# Tuning a minibinder against a YlxR domain-containing protein

The target is a bacterial YlxR domain-containing protein.

Target sequence: MTDRRCVSCWKIKNRNDLIKITARNTDGKVIINPDSVTFGRSAYLCYNEVCIESVFKKNKLAKHLKASIPNELKGQLLDELRNS

Starting binder sequence: SAFIRFIRGMSIDNAERFSEYLIRRYYRLKGEGASSGLIEMYASMIKIVLDELEDKYLEAEEEEQ

All structures and binding effects described here are predicted by computer, not measured in a lab.

## Along the binder's third helix

Does the variant with Glu54 to His and Leu58 to Arg hold the target more tightly? The prediction says yes, and it becomes the current lead. Glu54 rests against the target's Arg4. Histidine keeps that contact, adds the target's Tyr44 and hydrogen bonds to its Ser42 backbone. Arg58 trades leucine's packing on the target's Met1, Arg5 and Ile12 for a hydrogen bond to its His64, while the binder's Tyr57 engages target Arg41. Either mutation could be responsible.

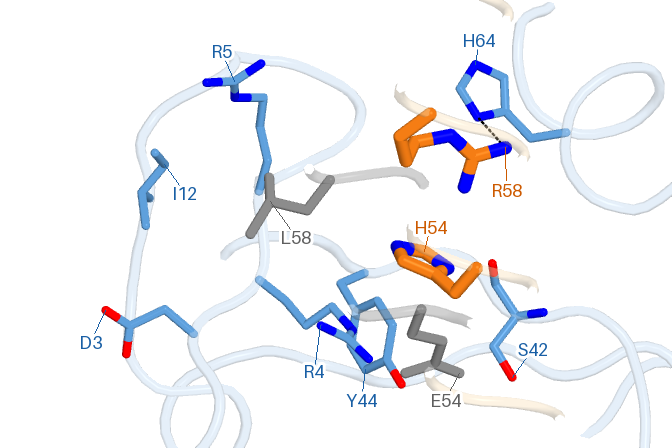
Glu54 to His and Leu58 to Arg, with old side chains in gray, new ones in orange, and target residues including Arg4, Ser42, Tyr44 and His64 in blue. These views use one predicted model apiece and draw its polar contacts as dashes; some don't hold up in repeat predictions, and the text doesn't count them.

Good or bad for binding: Arg58 to Met? Good, as computed, and the mutation stays. The hydrogen bond to the target's His64 gives way to packing against its Arg5, Trp10 and His64, and the binder's Glu61 and Glu62 also settle against that tryptophan. A flexible, uncharged chain probably suits this aromatic and basic patch better than another positive charge.

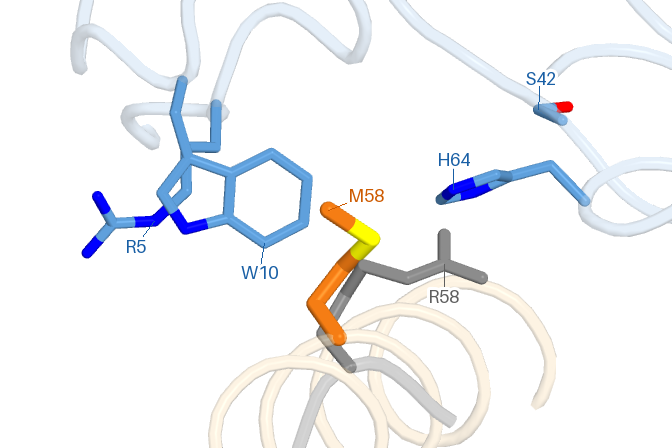
Arg58 to Met beside the target's Arg5, Trp10 and His64.

Does pairing Leu50 to Phe with Glu64 to Pro make a better binder? No, a worse one is predicted, so the lead stands. Phe50 keeps leucine's contact with target Phe39 and adds neighboring Gly40. Pro64 meets target Trp10, whereas glutamate only grazes target Lys63. However, the binder's His54 leaves target Arg4, and its Glu62 loses target Arg5 and Trp10. The larger ring or the helix-breaking proline may disturb the fit.

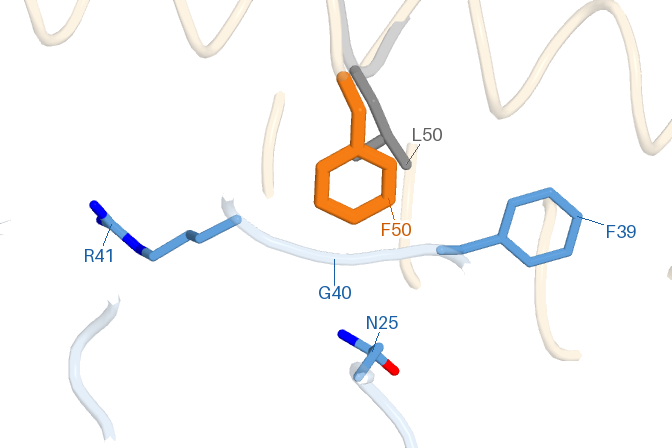
Leu50 to Phe near the target's Phe39 and Gly40.

Does Ile39 to Val tighten the binder's hold? Seemingly not; the modelled grip stays similar, and isoleucine remains. Neither side chain touches the target consistently, which may be why trimming it matters little.

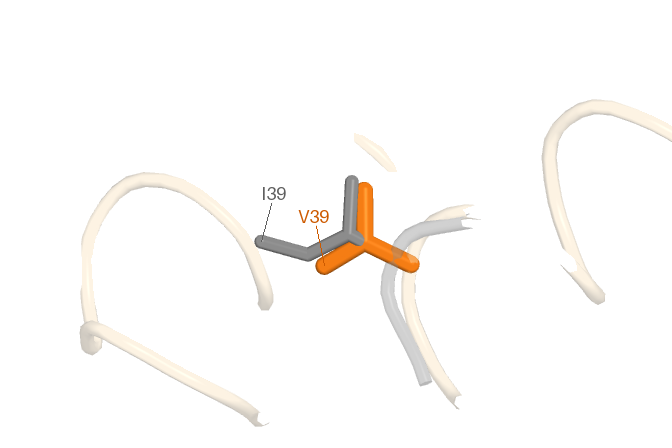
The binder's Ile39 to Val, with no target residue close enough to draw.

## Around the target's Phe39 and Trp10

Good or bad for binding: Ile23 to Thr with Tyr27 to Met, both on the second helix? Very bad, by the prediction, and neither is kept. Ile23 lies against the target's Asn25 and Phe39; threonine gains a hydrogen bond to the former but loses the latter. Met27 gives up tyrosine's contact with target Thr26. Lost packing is a plausible cause, though this variant cannot say which loss matters.

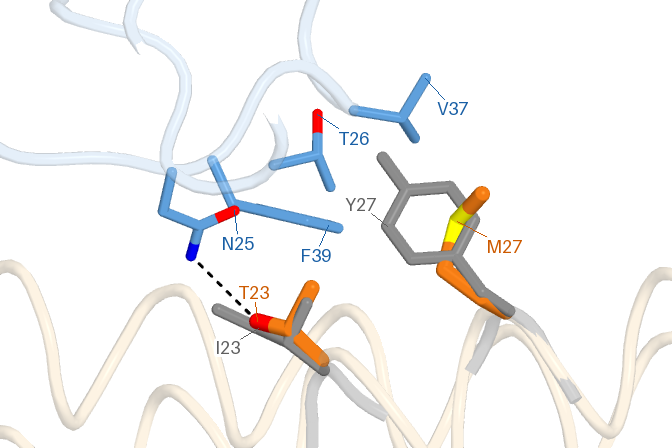
Ile23 to Thr and Tyr27 to Met with the target's Asn25, Thr26 and Phe39.

Do Lys47 to Asn, Asp51 to Ser and Glu61 to Tyr improve the binder? Yes, they are predicted to, and all three third-helix mutations enter the lead. Asn47 hydrogen bonds to the backbone of target Ser36, where lysine simply rests. Ser51 replaces salt bridges to the target's Arg4 and Arg15 with a hydrogen bond to Arg4. Tyr61 loses glutamate's hydrogen bond to target His64 but spreads across the target's Trp10, Lys63 and His64, a surface that plausibly welcomes a broad ring.

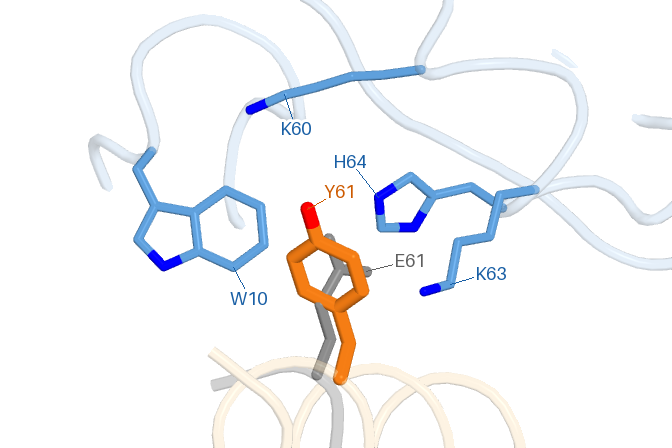
Glu61 to Tyr among the target's Trp10, Lys63 and His64.

Does the Tyr26 to Ile variant cling more tightly? No, its computed grip loosens, so tyrosine stays. From the second helix, Tyr26 covers the target's Val37 and Phe39, while isoleucine reaches only Phe39. The ring's longer reach appears useful.

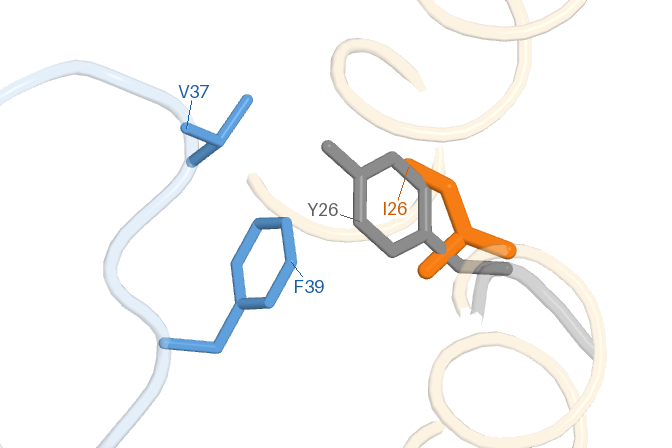
Tyr26 to Ile next to the target's Val37 and Phe39.

Is it good or bad to combine Ile46 to Tyr, His54 to Ser and Met58 to Leu? Very bad for predicted binding, and the lead is unchanged. The original residues touch separate target patches: Ile46 at Phe39, His54 at Arg4, Ser42 and Tyr44, and Met58 at Trp10. The variant cannot be placed reliably on the target, so there are no new contacts to explain the drop.

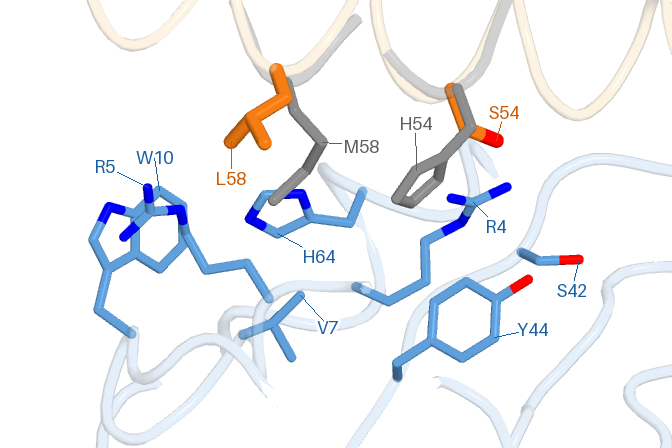
Met58 to Leu and His54 to Ser, overlaid on the earlier design's pose, near the target's Arg4, Trp10 and Tyr44.

Does Ile23 to Tyr with Tyr57 to Phe make a better binder? No, a far worse one is expected, and both are dropped. Tyr23 retains target Phe39 and adds target Asn25. Phe57 still leans on target Arg41 and reaches target His64, but lacks the hydroxyl for tyrosine's hydrogen bond to that arginine. The binder's Ser51 and His54 also lose their hydrogen bonds, so weakened polar anchoring may outweigh the added packing.

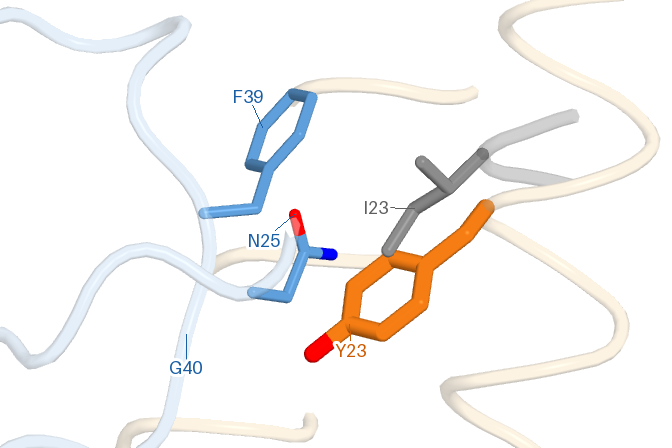
Ile23 to Tyr beside the target's Asn25, Phe39 and Gly40.

## The patch around the target's Arg4

Does returning Ser51 to Asp strengthen the hold? Seemingly not; predicted binding is about the same, and serine stays. Salt bridges to the target's Arg4 and Arg15 replace serine's hydrogen bond to Arg4, perhaps gaining little because charged groups must shed water to pair. This suggests that the earlier three-mutation gain owes more to Asn47, Tyr61 or both.

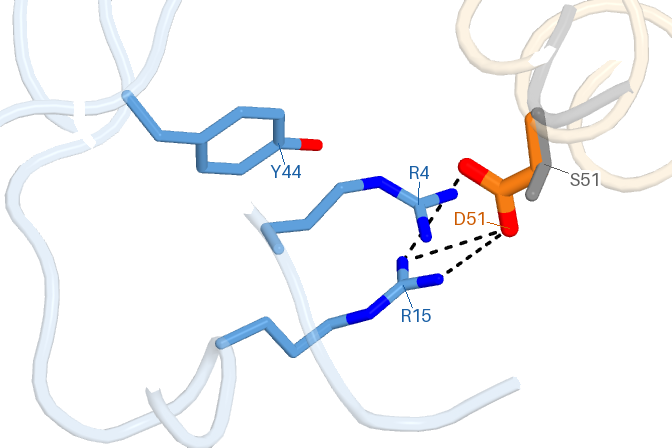
Ser51 to Asp with the target's Arg4, Arg15 and Tyr44.

Good or bad for binding: Ser51 to Asp together with His54 to Glu? Bad, as modelled, so the lead holds. Asp51 again pairs with the target's Arg4 and Arg15. Glu54 keeps target Arg4 but loses histidine's contacts with target Tyr44 and Ser42, and the binder's Tyr61 slips off target Lys63 and His64. Since Asp51 alone is neutral, replacing His54 is the likely cause. Its ability to both pack and hydrogen bond seems worth more than a negative charge.

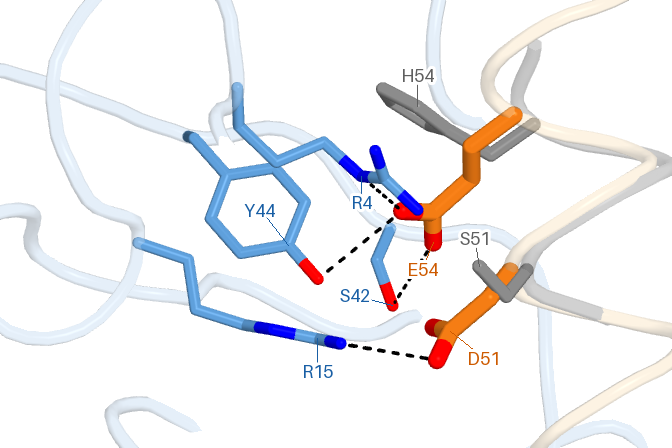
His54 to Glu and Ser51 to Asp facing the target's Arg4, Arg15, Ser42 and Tyr44.

## From the target's Asn25 to its Arg41

Does Ile23 to Thr alone make a better binder? No, it is predicted to be no different, and isoleucine stays. Threonine only brushes the target's Asn25 and Phe39, so isoleucine's packing on that ring looks dispensable. That casts suspicion on Tyr27 to Met in the earlier pair, although the lead has since changed.

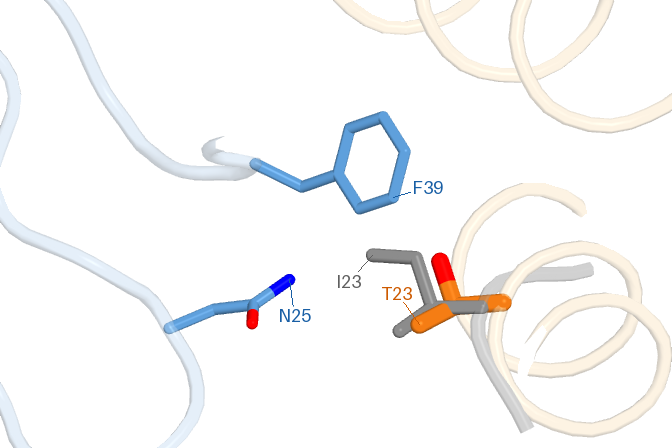
Ile23 to Thr near the target's Asn25 and Phe39.

Does the variant with Ile23 to Trp and Tyr57 to Gln grip more firmly? No, its modelled hold is much looser, and it is set aside. The binder shifts on the target. Trp23 scarcely reaches target Phe39, where isoleucine packs, and Gln57 merely skims target Arg41, losing tyrosine's hydrogen bond and packing. Added bulk at 23, the missing ring at 57 or both could be responsible.

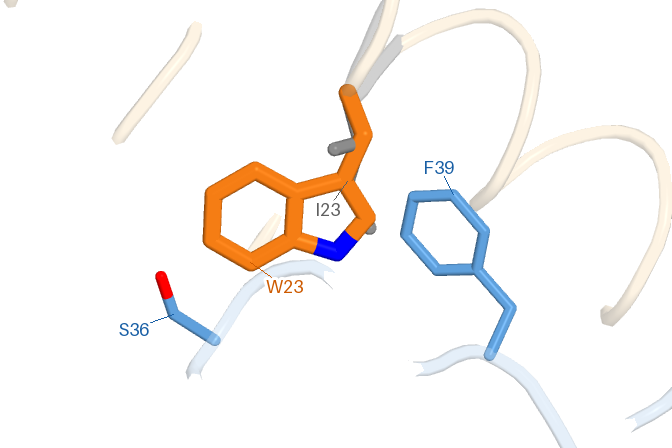
Ile23 to Trp, with the old binder overlaid on the new pose, near the target's Ser36 and Phe39.

Good or bad for binding: Ile23 to Val? Neither, by the prediction, so the lead keeps isoleucine. Valine still sits against target Phe39, suggesting that a smaller branched side chain is enough.

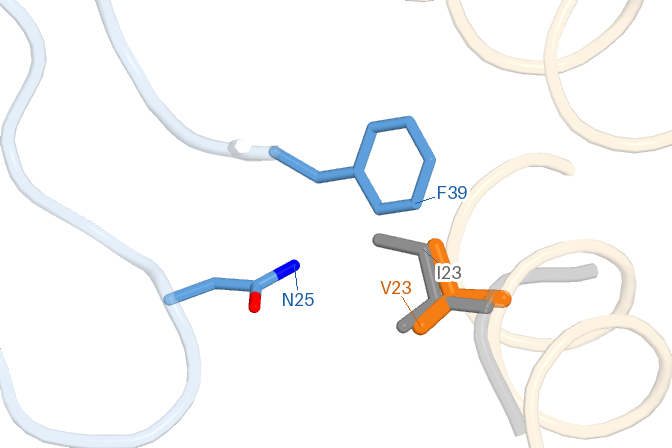
Ile23 to Val with the target's Asn25 and Phe39.

Do Ile46 to Asn, Asn47 to His and Tyr57 to Val improve the binder? No, it is computed to be far worse, and none is kept. They replace the residues that contact the target's Phe39, Ser36 and Arg41, respectively. No trustworthy bound arrangement emerges, leaving the cause unresolved.

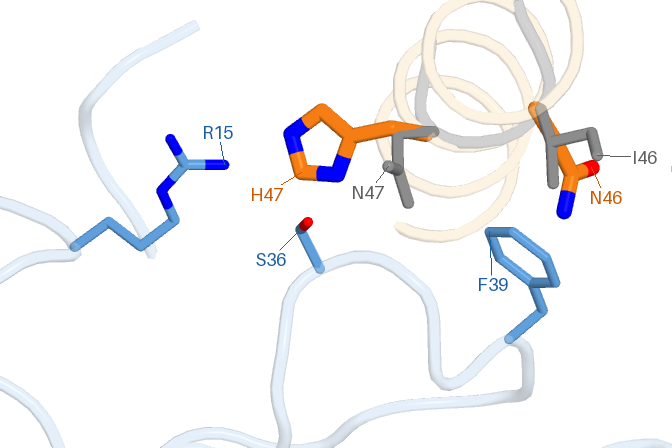
Asn47 to His and Ile46 to Asn, overlaid on the earlier design's pose, with the target's Arg15, Ser36 and Phe39.

Does Ile23 to Phe with Leu50 to His tighten the hold? Seemingly not; the predicted grip loosens, and the lead stays. Both positions keep touching target Phe39. Phe23 adds target Asn25, and His50 packs against target Gly40 and hydrogen bonds to its backbone, but the binder's Tyr26 loses target Val37. Crowding, or a polar ring in a greasy spot, may cost more than the new contacts return.

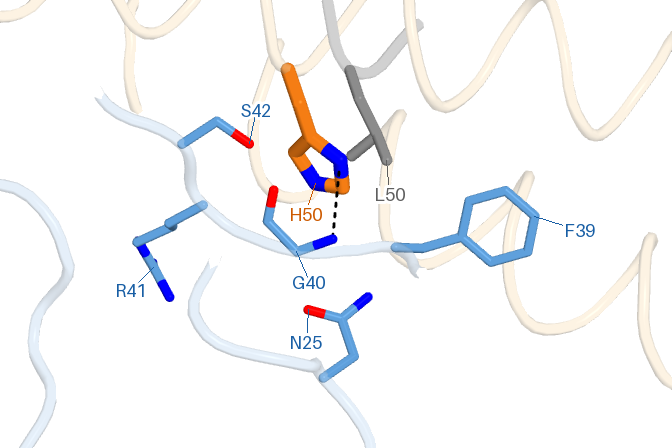
Leu50 to His beside the target's Phe39, Gly40 and Arg41.

## The whole interface

The best design carries Lys47 to Asn, Asp51 to Ser, Glu54 to His, Leu58 to Met and Glu61 to Tyr. It is predicted to bind far better than the start, with a confidently modelled interface.

Final binder sequence: SAFIRFIRGMSIDNAERFSEYLIRRYYRLKGEGASSGLIEMYASMINIVLSELHDKYMEAYEEEQ

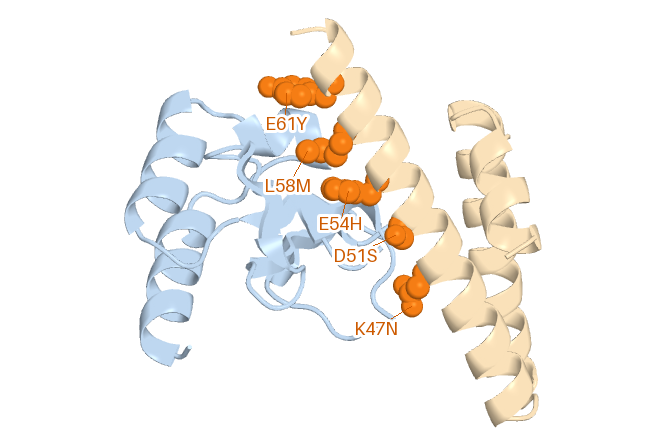
The final complex, with the target in pale blue, the binder in pale orange and side chains that differ from the start as orange spheres.

What does this target want? The predictions favor hydrophobic cover for its Phe39, supplied by the binder's Ile23, Tyr26, Ile46 and Leu50. Tyrosine beats isoleucine at 26, and neighboring Tyr27 is probably worth keeping. Position 23 accepts isoleucine, valine or threonine.

Along the third helix, they favor rings that both pack and hydrogen bond: His54 against the target's Arg4, Ser42 and Tyr44, and, on less direct evidence, Tyr57 against its Arg41. Near target Trp10, methionine beats arginine at 58. Aromatic Tyr61 and backbone-bonding Asn47 belong to a favored combination, while position 51 takes serine or aspartate about equally well.

The predictions discourage glutamate at 54. They also caution against rings at 23 or 50, proline at 64, and replacing Ile46 or Tyr57, though those changes appear only alongside other mutations.